Side-chain replacements in a nanobody designed against RsbW

The binding site on the serine-protein kinase RsbW, from an unclassified Syntrophorhabdus, posed a problem of mixed chemistry. Its largely helical surface placed leucine, phenylalanine and methionine beside glutamate and arginine, so a binder had to cover nonpolar side chains while accommodating nearby charges. All structures and outcomes reported here were predicted by a structural model and have not been verified by measurement.

Target sequence: MAENIHTLLSMELPAVLESLPAFSARITGCAKEAGFGERKLGAMELAVEEAIVNIVKYSSSSPDSVITATCGTDGSGAFYITIIDSGPPFDPLERDTPDTRAGIDDRPVGGLGIFFIKEMTDGVTYNREAGKNILTIKMKKQ

Starting nanobody sequence: QVQLVESGGGLVQAGGSLRLSCAASGSISSDALGGWYRQAPGKQRELVAAIARPGLIGYADSVKGRFTLSRDNAKNTVYLQMNSLKPEDTAVYYCNVFQGDLYWGQGTQVTVSS

Predicted structure:
Amino acid sequence: MAENIHTLLSMELPAVLESLPAFSARITGCAKEAGFGERKLGAMELAVEEAIVNIVKYSSSSPDSVITATCGTDGSGAFYITIIDSGPPFDPLERDTPDTRAGIDDRPVGGLGIFFIKEMTDGVTYNREAGKNILTIKMKKQ
Amino acid sequence: QVQLVESGGGLVQAGGSLRLSCAASGSISSDALGGWYRQAPGKQRELVAAIARPGLIGYADSVKGRFTLSRDNAKNTVYLQMNSLKPEDTAVYYCNVFQGDLYWGQGTQVTVSS
Repeated sequence: MAENIHTLLSMELPAVLESLPAFSARITGCAKEAGFGERKLGAMELAVEEAIVNIVKYSSSSPDSVITATCGTDGSGAFYITIIDSGPPFDPLERDTPDTRAGIDDRPVGGLGIFFIKEMTDGVTYNREAGKNILTIKMKKQ
Repeated sequence: QVQLVESGGGLVQAGGSLRLSCAASGSISSDALGGWYRQAPGKQRELVAAIARPGLIGYADSVKGRFTLSRDNAKNTVYLQMNSLKPEDTAVYYCNVFQGDLYWGQGTQVTVSS
């Protein structure tokens, strides 16, 4: 039973931090048009930022690398953001689960950011397919 | 609606300490996600510390062992104790809180002179 997602935006930019404002503006613009309120847009923006920062820091070593982002909605009105890079396999969800025994010292900056993504969104999944890392972020409406 | 106000910033010599406070005007759930970001001029903001449900606290490597995050739910306040400060810690520090919605403070300047 495949889920039907209506794609609203697809964009590709260099895998560098300088691309982040454009990713953020375009993705939040799509979510705003889909009816998401300002504070949900803020959470999406921060989640996208942490995801892009991870890719730039951990998966990309070349200015020729690109990040592809898509966003869309499903039949329930939930918003999906997919962020794709062609770097080496990197599943941020497996590396960085905080716990009390891990304490202060066990998490890299990127791992702390993924913790934020998980806590601020309604779902995040990772898939490796056809040489690409695919991170999918879900936000429910209200 | 929640409003956040940071305080405790200022000018300090390297090796010194500051305690930042992030006070909320509305109710903050004991399991709301709280965080501190910092941004130096011309740099990407970075997450330096986060606290979620009881006992779940994380720090960026650059501040590990020097910064301590804590929460006082009775006062609706999150604290960032900053010890052994370095010039590279100079930035505007922002707190945020997520509990269904994401809220940001206006920021407080921390300047560490050598």

Residues were numbered sequentially along each chain, without an antibody numbering scheme, and belong to the nanobody unless labeled as the target's. The starting design used both its framework and its three variable loops, CDR1 to CDR3, to contact the site. Each round altered the working design, the best found up to that point, and was judged against it.

Round 1 tested Gly100Ser + Tyr103Glu in CDR3. Gly100 had no steady contact, while Tyr103 lay against target Arg39. When the pair was modeled, the stability of the complex was essentially unchanged, and neither replacement was kept. Neither new residue engaged the target steadily, even though the glutamate could in principle have paired with Arg39. The tyrosine contact therefore appeared dispensable.

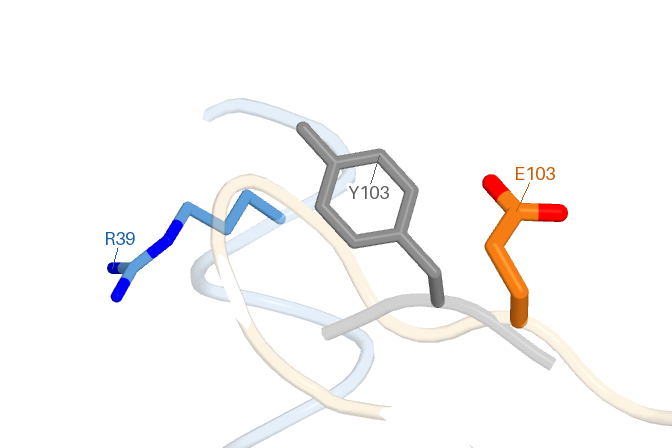
Tyr103Glu is shown near target Arg39, with the old side chain gray, the new one orange and target residues blue, as in all close-ups. Each close-up shows one of several predicted models, with close polar atoms joined by dashes; the discussion ignores those that don't recur across predictions.

Round 2 combined Gly34Asp in CDR1 with Gly58Ser in CDR2. The glycines grazed target Phe116 and Leu112, respectively. Benchmarked against the working design, the variant ranked far lower for predicted binding. No reliable bound arrangement emerged. Either glycine may have occupied a space too tight for a polar side chain, but their effects could not be separated.

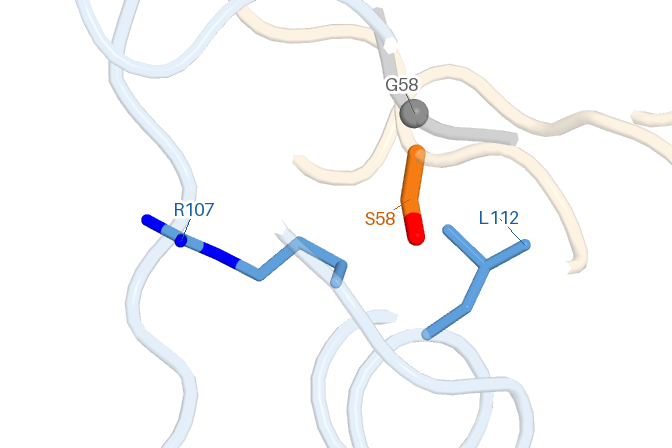
Gly58Ser is overlaid on the earlier design's pose, with target Arg107 and Leu112.

Round 3 introduced Leu33Asp in CDR1, where leucine rested on target Phe115, Phe116 and Glu119. The replacement was likely a large setback, and the model could not place the binder with confidence. Aspartate probably removed nonpolar cover from the aromatic rings while bringing a negative charge close to target Glu119.

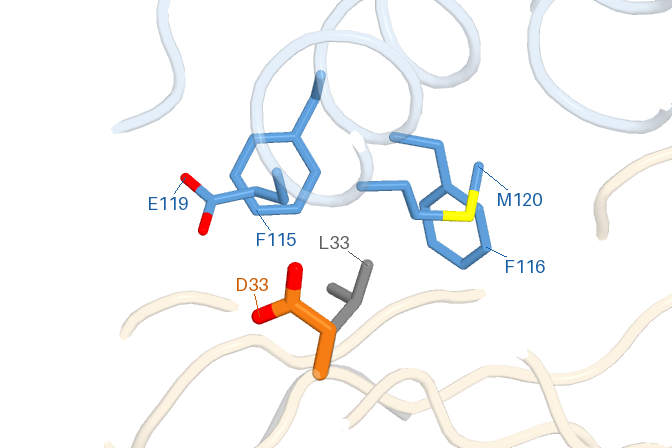
Leu33Asp is overlaid on the earlier design's pose, with target Phe115, Phe116, Glu119 and Met120.

Round 4 made Tyr59Ile in CDR2, where tyrosine leaned on target Ile104. Carrying isoleucine, the binder was predicted to bind better and became the working design. Ile59 only brushed target Leu112, and CDR3 lost contacts with target Ala43 and Glu119. The contacts did not explain the gain, although a smaller aliphatic residue may have fitted this edge more comfortably.

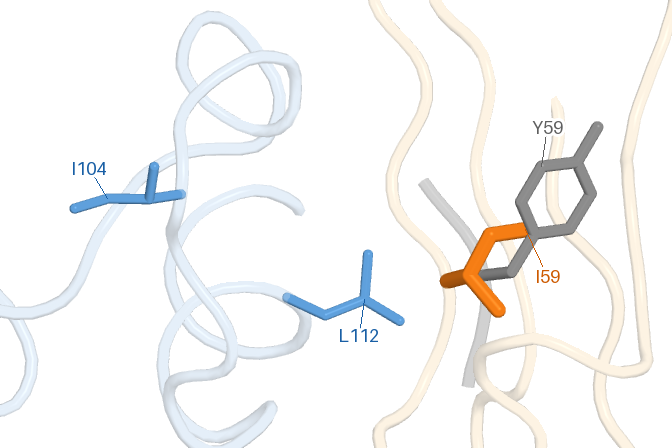
Tyr59Ile is shown with target Ile104 and Leu112.

Round 5 paired Asn96Asp + Phe98Tyr in CDR3. Asn96 lightly touched target Leu46 and Phe116, and Phe98 sat against target Ala43 and Met120. The variant was expected to associate far less readily than the working design, and its position on the target was uncertain. A carboxylate and a hydroxyl are both costly to bury against nonpolar groups, so either could have been responsible.

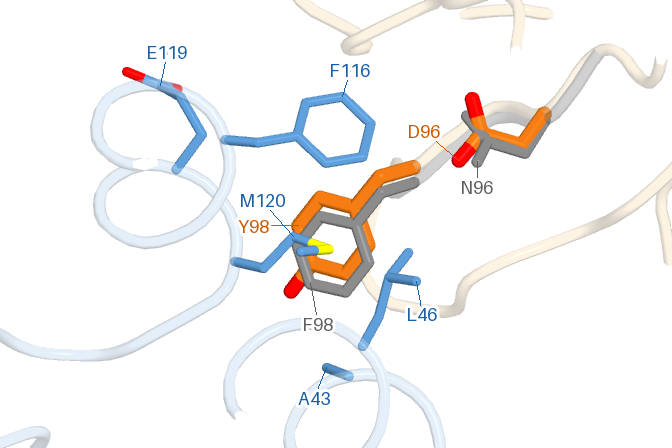
Asn96Asp + Phe98Tyr is overlaid on the earlier design's pose, with target Ala43, Leu46, Phe116, Glu119 and Met120.

Round 6 tested Ala52Gly in CDR2 with Asp101Glu in CDR3. Ala52 contacted target Phe115, and Asp101 formed a salt bridge with target Arg39. In the model, the pair stabilized the complex, and both were carried forward. Glu101 preserved the salt bridge, Gly52 and Ala50 no longer touched target Phe115, and Phe98 regained target Glu119. The longer acid may have reached the arginine more easily, or glycine may have relaxed CDR2, but neither was tested alone.

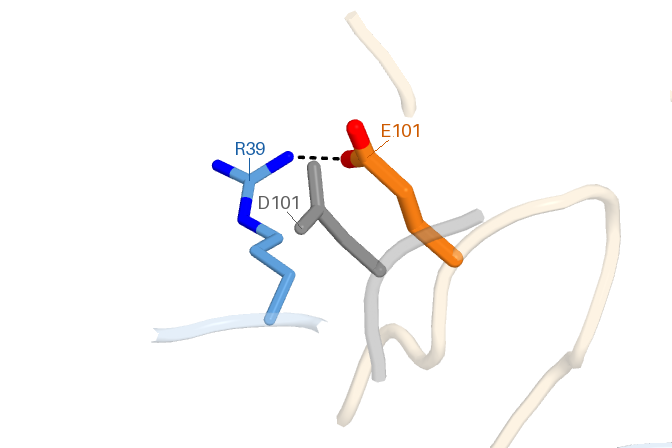
Asp101Glu is shown with target Arg39.

Round 7 introduced Leu102Phe in CDR3, where leucine nestled against target Ala43, Leu46 and Met120. The variant ranked far below the working design for predicted binding and had no dependable docking position. Because phenylalanine is also hydrophobic, the likely difficulty was shape, with a rigid ring too large for the space between these residues.

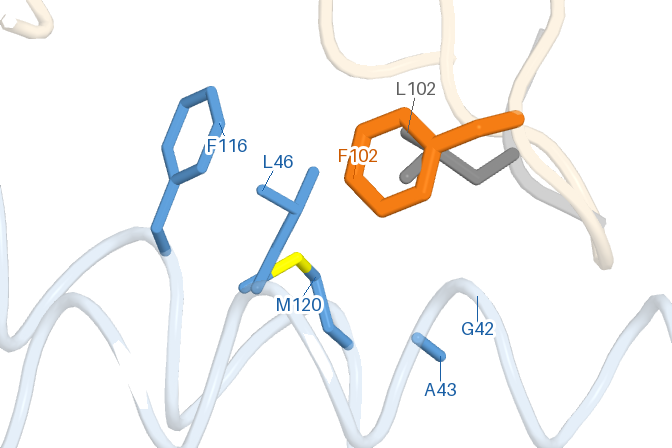
Leu102Phe is shown with target Gly42, Ala43, Leu46, Phe116 and Met120.

Round 8 made Ala50Phe in CDR2, where alanine touched target Phe116. This was likely an improvement, and it entered the working design. Phe50 kept that contact and added target Leu112, while Leu56 shifted from target Phe115 to Glu119 and Phe98 lost its contact with that glutamate. The ring probably filled nonpolar space that a methyl group had left open.

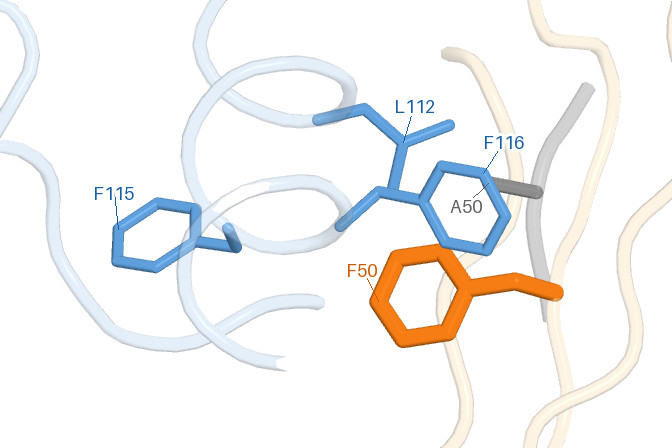
Ala50Phe is shown with target Leu112, Phe115 and Phe116.

Round 9 combined Gly35Leu in CDR1 with Leu102Ser in CDR3. Gly35 skimmed target Phe116, and Leu102 now lay on target Gly42 and Leu46. With both replacements, the binder was predicted to bind far worse, and no credible complex was obtained. Leu35 may have crowded the target's ring, or Ser102 may have left a hydrophobic patch uncovered.

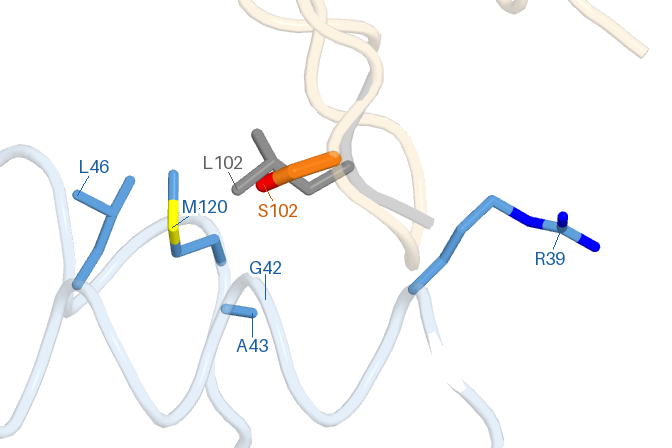
Leu102Ser is overlaid on the earlier design's pose, with target Arg39, Gly42, Ala43, Leu46 and Met120.

Round 10 tested Gly58Asn at the CDR2 glycine that grazed target Leu112. The variant was expected to associate far less readily. Asn58 pressed against that leucine, and Leu56 lost its contact with target Glu119. A polar side chain here probably crowded the leucine or disturbed the loop, which was consistent with the serine variant of round 2.

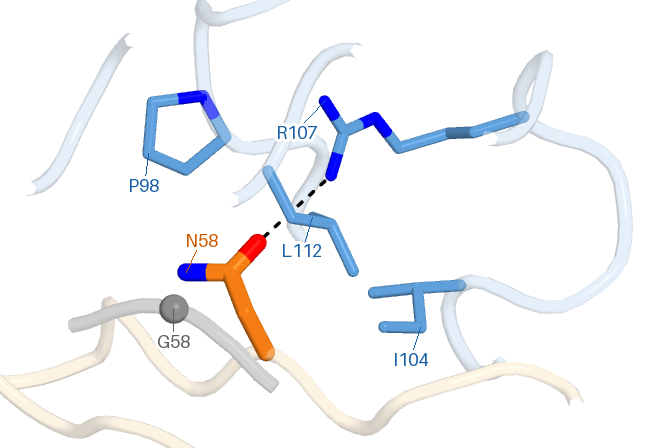
Gly58Asn is shown with target Pro98, Ile104, Arg107 and Leu112.

Round 11 made the reversion Ile59Tyr, at a residue in slight contact with target Leu112. When it was modeled, the complex was destabilized. Tyr59 also just brushed that leucine and did not recover its original contact with target Ile104. The preference for isoleucine thus held in a second background, still without an explanation from the contacts.

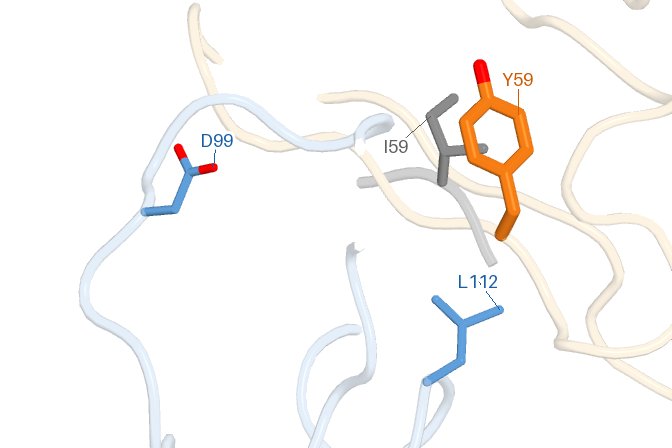
Ile59Tyr is shown with target Asp99 and Leu112.

Round 12 paired Ile59Val + Leu102Pro. Ile59 lay at the edge of target Leu112, and Leu102 covered target Gly42 and Leu46. Against the working design, the pair ranked far lower for predicted binding. Val59 made no steady contact, Pro102 retained both partners, and framework Tyr37 lost target Leu46. Proline may have distorted CDR3 or filled the space poorly, though the shorter valine could also have contributed.

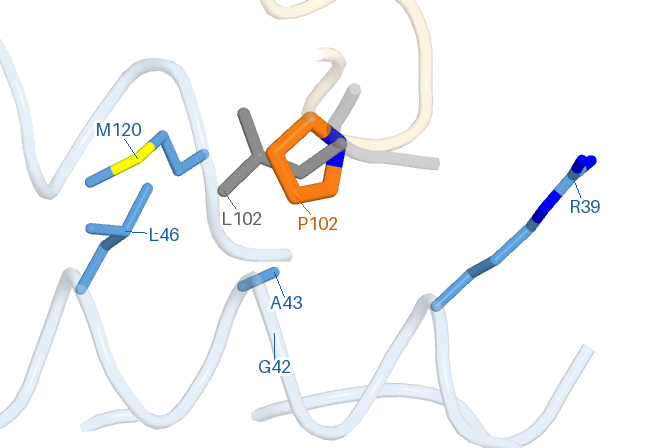
Leu102Pro is shown with target Arg39, Gly42, Ala43, Leu46 and Met120.

Round 13 introduced Asn96Gly in CDR3, where asparagine made only light contact with target Leu46 and Phe116. It was likely a large setback, leaving the binding mode unresolved. Together with the aspartate variant of round 5, this suggested that the neutral amide filled space or supported the loop in a way its sparse contacts understated.

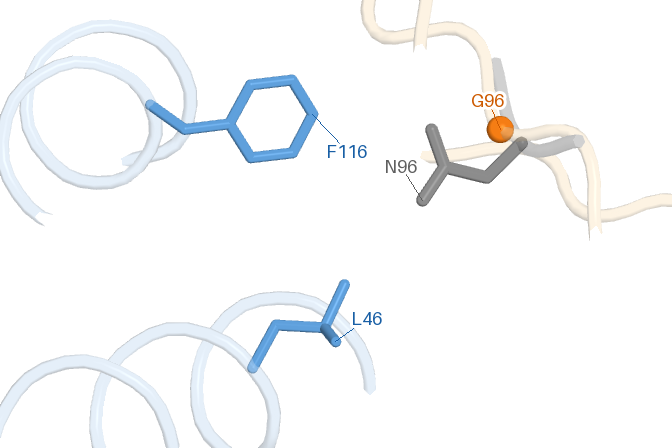
Asn96Gly is shown with target Leu46 and Phe116.

Round 14 made Arg53Lys in CDR2, where arginine formed a salt bridge with target Glu119. Carrying lysine, the binder was predicted to bind better, and the replacement was retained. Lys53 had no steady target contact, so the gain had no evident source at the interface. The ion pair may have been worth little once the cost of desolvating and ordering the arginine was paid.

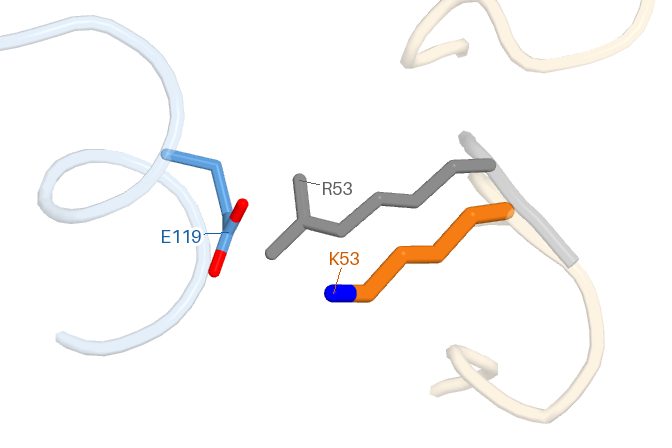
Arg53Lys is shown with target Glu119.

Round 15 tested Leu56Arg in CDR2, where leucine lay against the same target glutamate. The variant was expected to associate less readily than the working design. Arg56 did form a salt bridge with target Glu119, but this apparently failed to compensate for the lost leucine packing. As in round 14, the design without the ion pair was preferred.

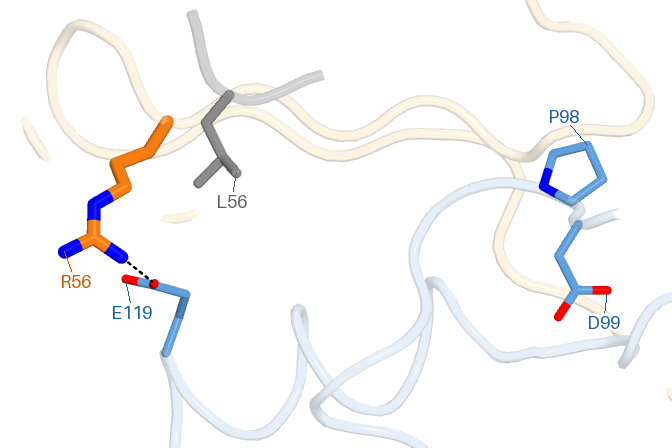
Leu56Arg is shown with target Pro98, Asp99 and Glu119.

Round 16 combined Leu33Val in CDR1 with Phe98Ile in CDR3. Leu33 spanned target Phe116, Glu119 and Met120, and Phe98 also rested on that methionine. Modeling the pair strongly destabilized the complex. Val33 no longer reached target Met120, while Ile98 touched target Phe116 and Met120. The smaller, beta-branched residues probably filled this region less well, although their individual effects were unknown.

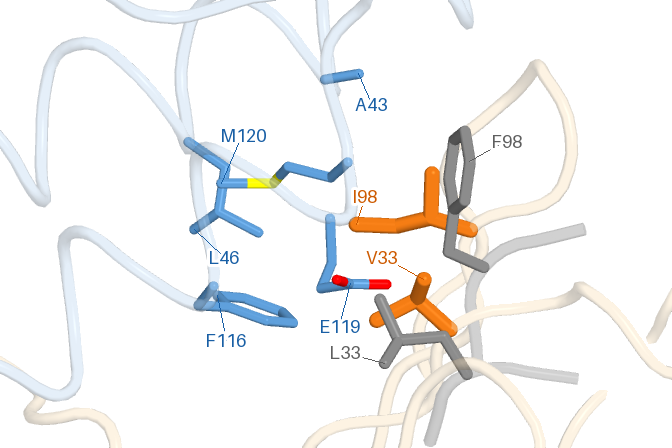
Leu33Val + Phe98Ile is shown with target Ala43, Leu46, Phe116, Glu119 and Met120.

Round 17 introduced Leu33Met at the same CDR1 leucine, which contacted target Phe116, Glu119 and Met120. The variant ranked far lower for predicted binding. Met33, like valine, lost target Met120, and added contacts from Gln44 and Tyr103 did not offset the change. Taken with the aspartate and valine variants, this suggested that the position needed leucine's shape as well as its hydrophobicity.

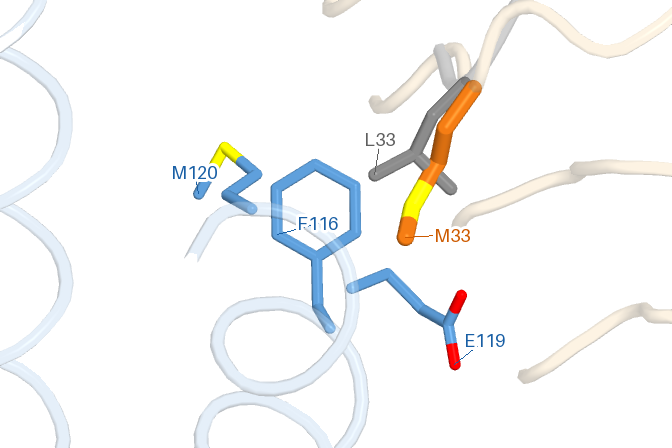
Leu33Met is shown with target Phe116, Glu119 and Met120.

Round 18 paired Ser29Thr in CDR1 with Tyr103Lys in CDR3. Ser29 had no steady contact, and Tyr103 only grazed target Arg39. The pair was likely an improvement and was adopted. Neither new residue held the target directly, but neighboring Leu102 regained target Met120. The benefit may have come indirectly through loop positioning, and it could not be assigned to either replacement.

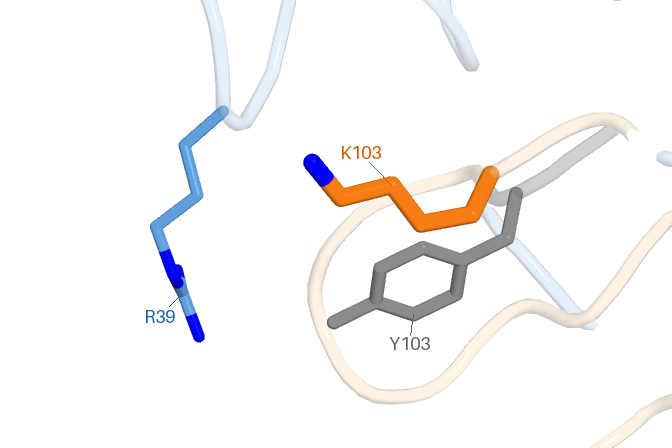
Tyr103Lys is shown with target Arg39.

The best design overall carried Ser29Thr + Ala50Phe + Ala52Gly + Arg53Lys + Tyr59Ile + Asp101Glu + Tyr103Lys. Its interface was modeled with confidence, and its predicted binding was far better than that of the starting design.

Final nanobody sequence: QVQLVESGGGLVQAGGSLRLSCAASGSITSDALGGWYRQAPGKQRELVAFIGKPGLIGIADSVKGRFTLSRDNAKNTVYLQMNSLKPEDTAVYYCNVFQGELKWGQGTQVTVSS

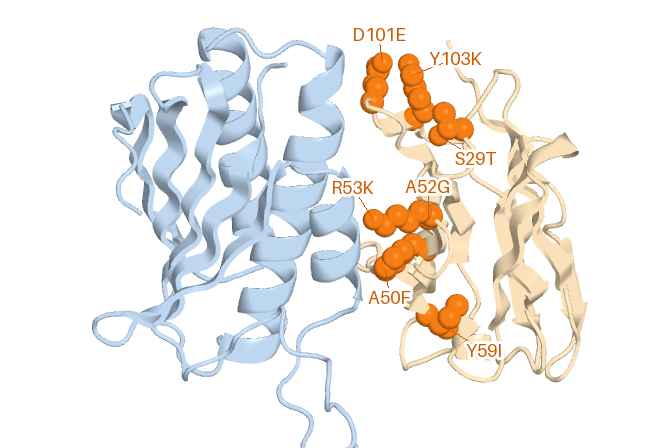
The final complex is shown with the target pale blue, the binder pale orange and side chains that differ from the start as orange spheres.

The predictions favored closely fitted nonpolar cover of target Leu46, Leu112, Phe116 and Met120. Leucine was preferred at positions 33 and 102, and an aromatic ring at 50. Phe98 covered target Ala43 and Met120, though it was never varied alone. The model also favored glycine at 58, asparagine at 96, leucine over arginine at 56, lysine over arginine at 53, and isoleucine over tyrosine at 59.

Around this core, the favored design placed an acid at 101 beside target Arg39. Its untested framework supplied packing from Tyr37, Leu47 and Trp104, hydrogen bonds from Tyr37 to target Glu50 and from Gln44 to target Glu49, and a salt bridge from Arg45 to target Glu49. The predictions argued against adding polar groups to the nonpolar core, reshaping its leucines even with other hydrophobic residues, enlarging the glycines next to it, and pursuing salt bridges to target Glu119.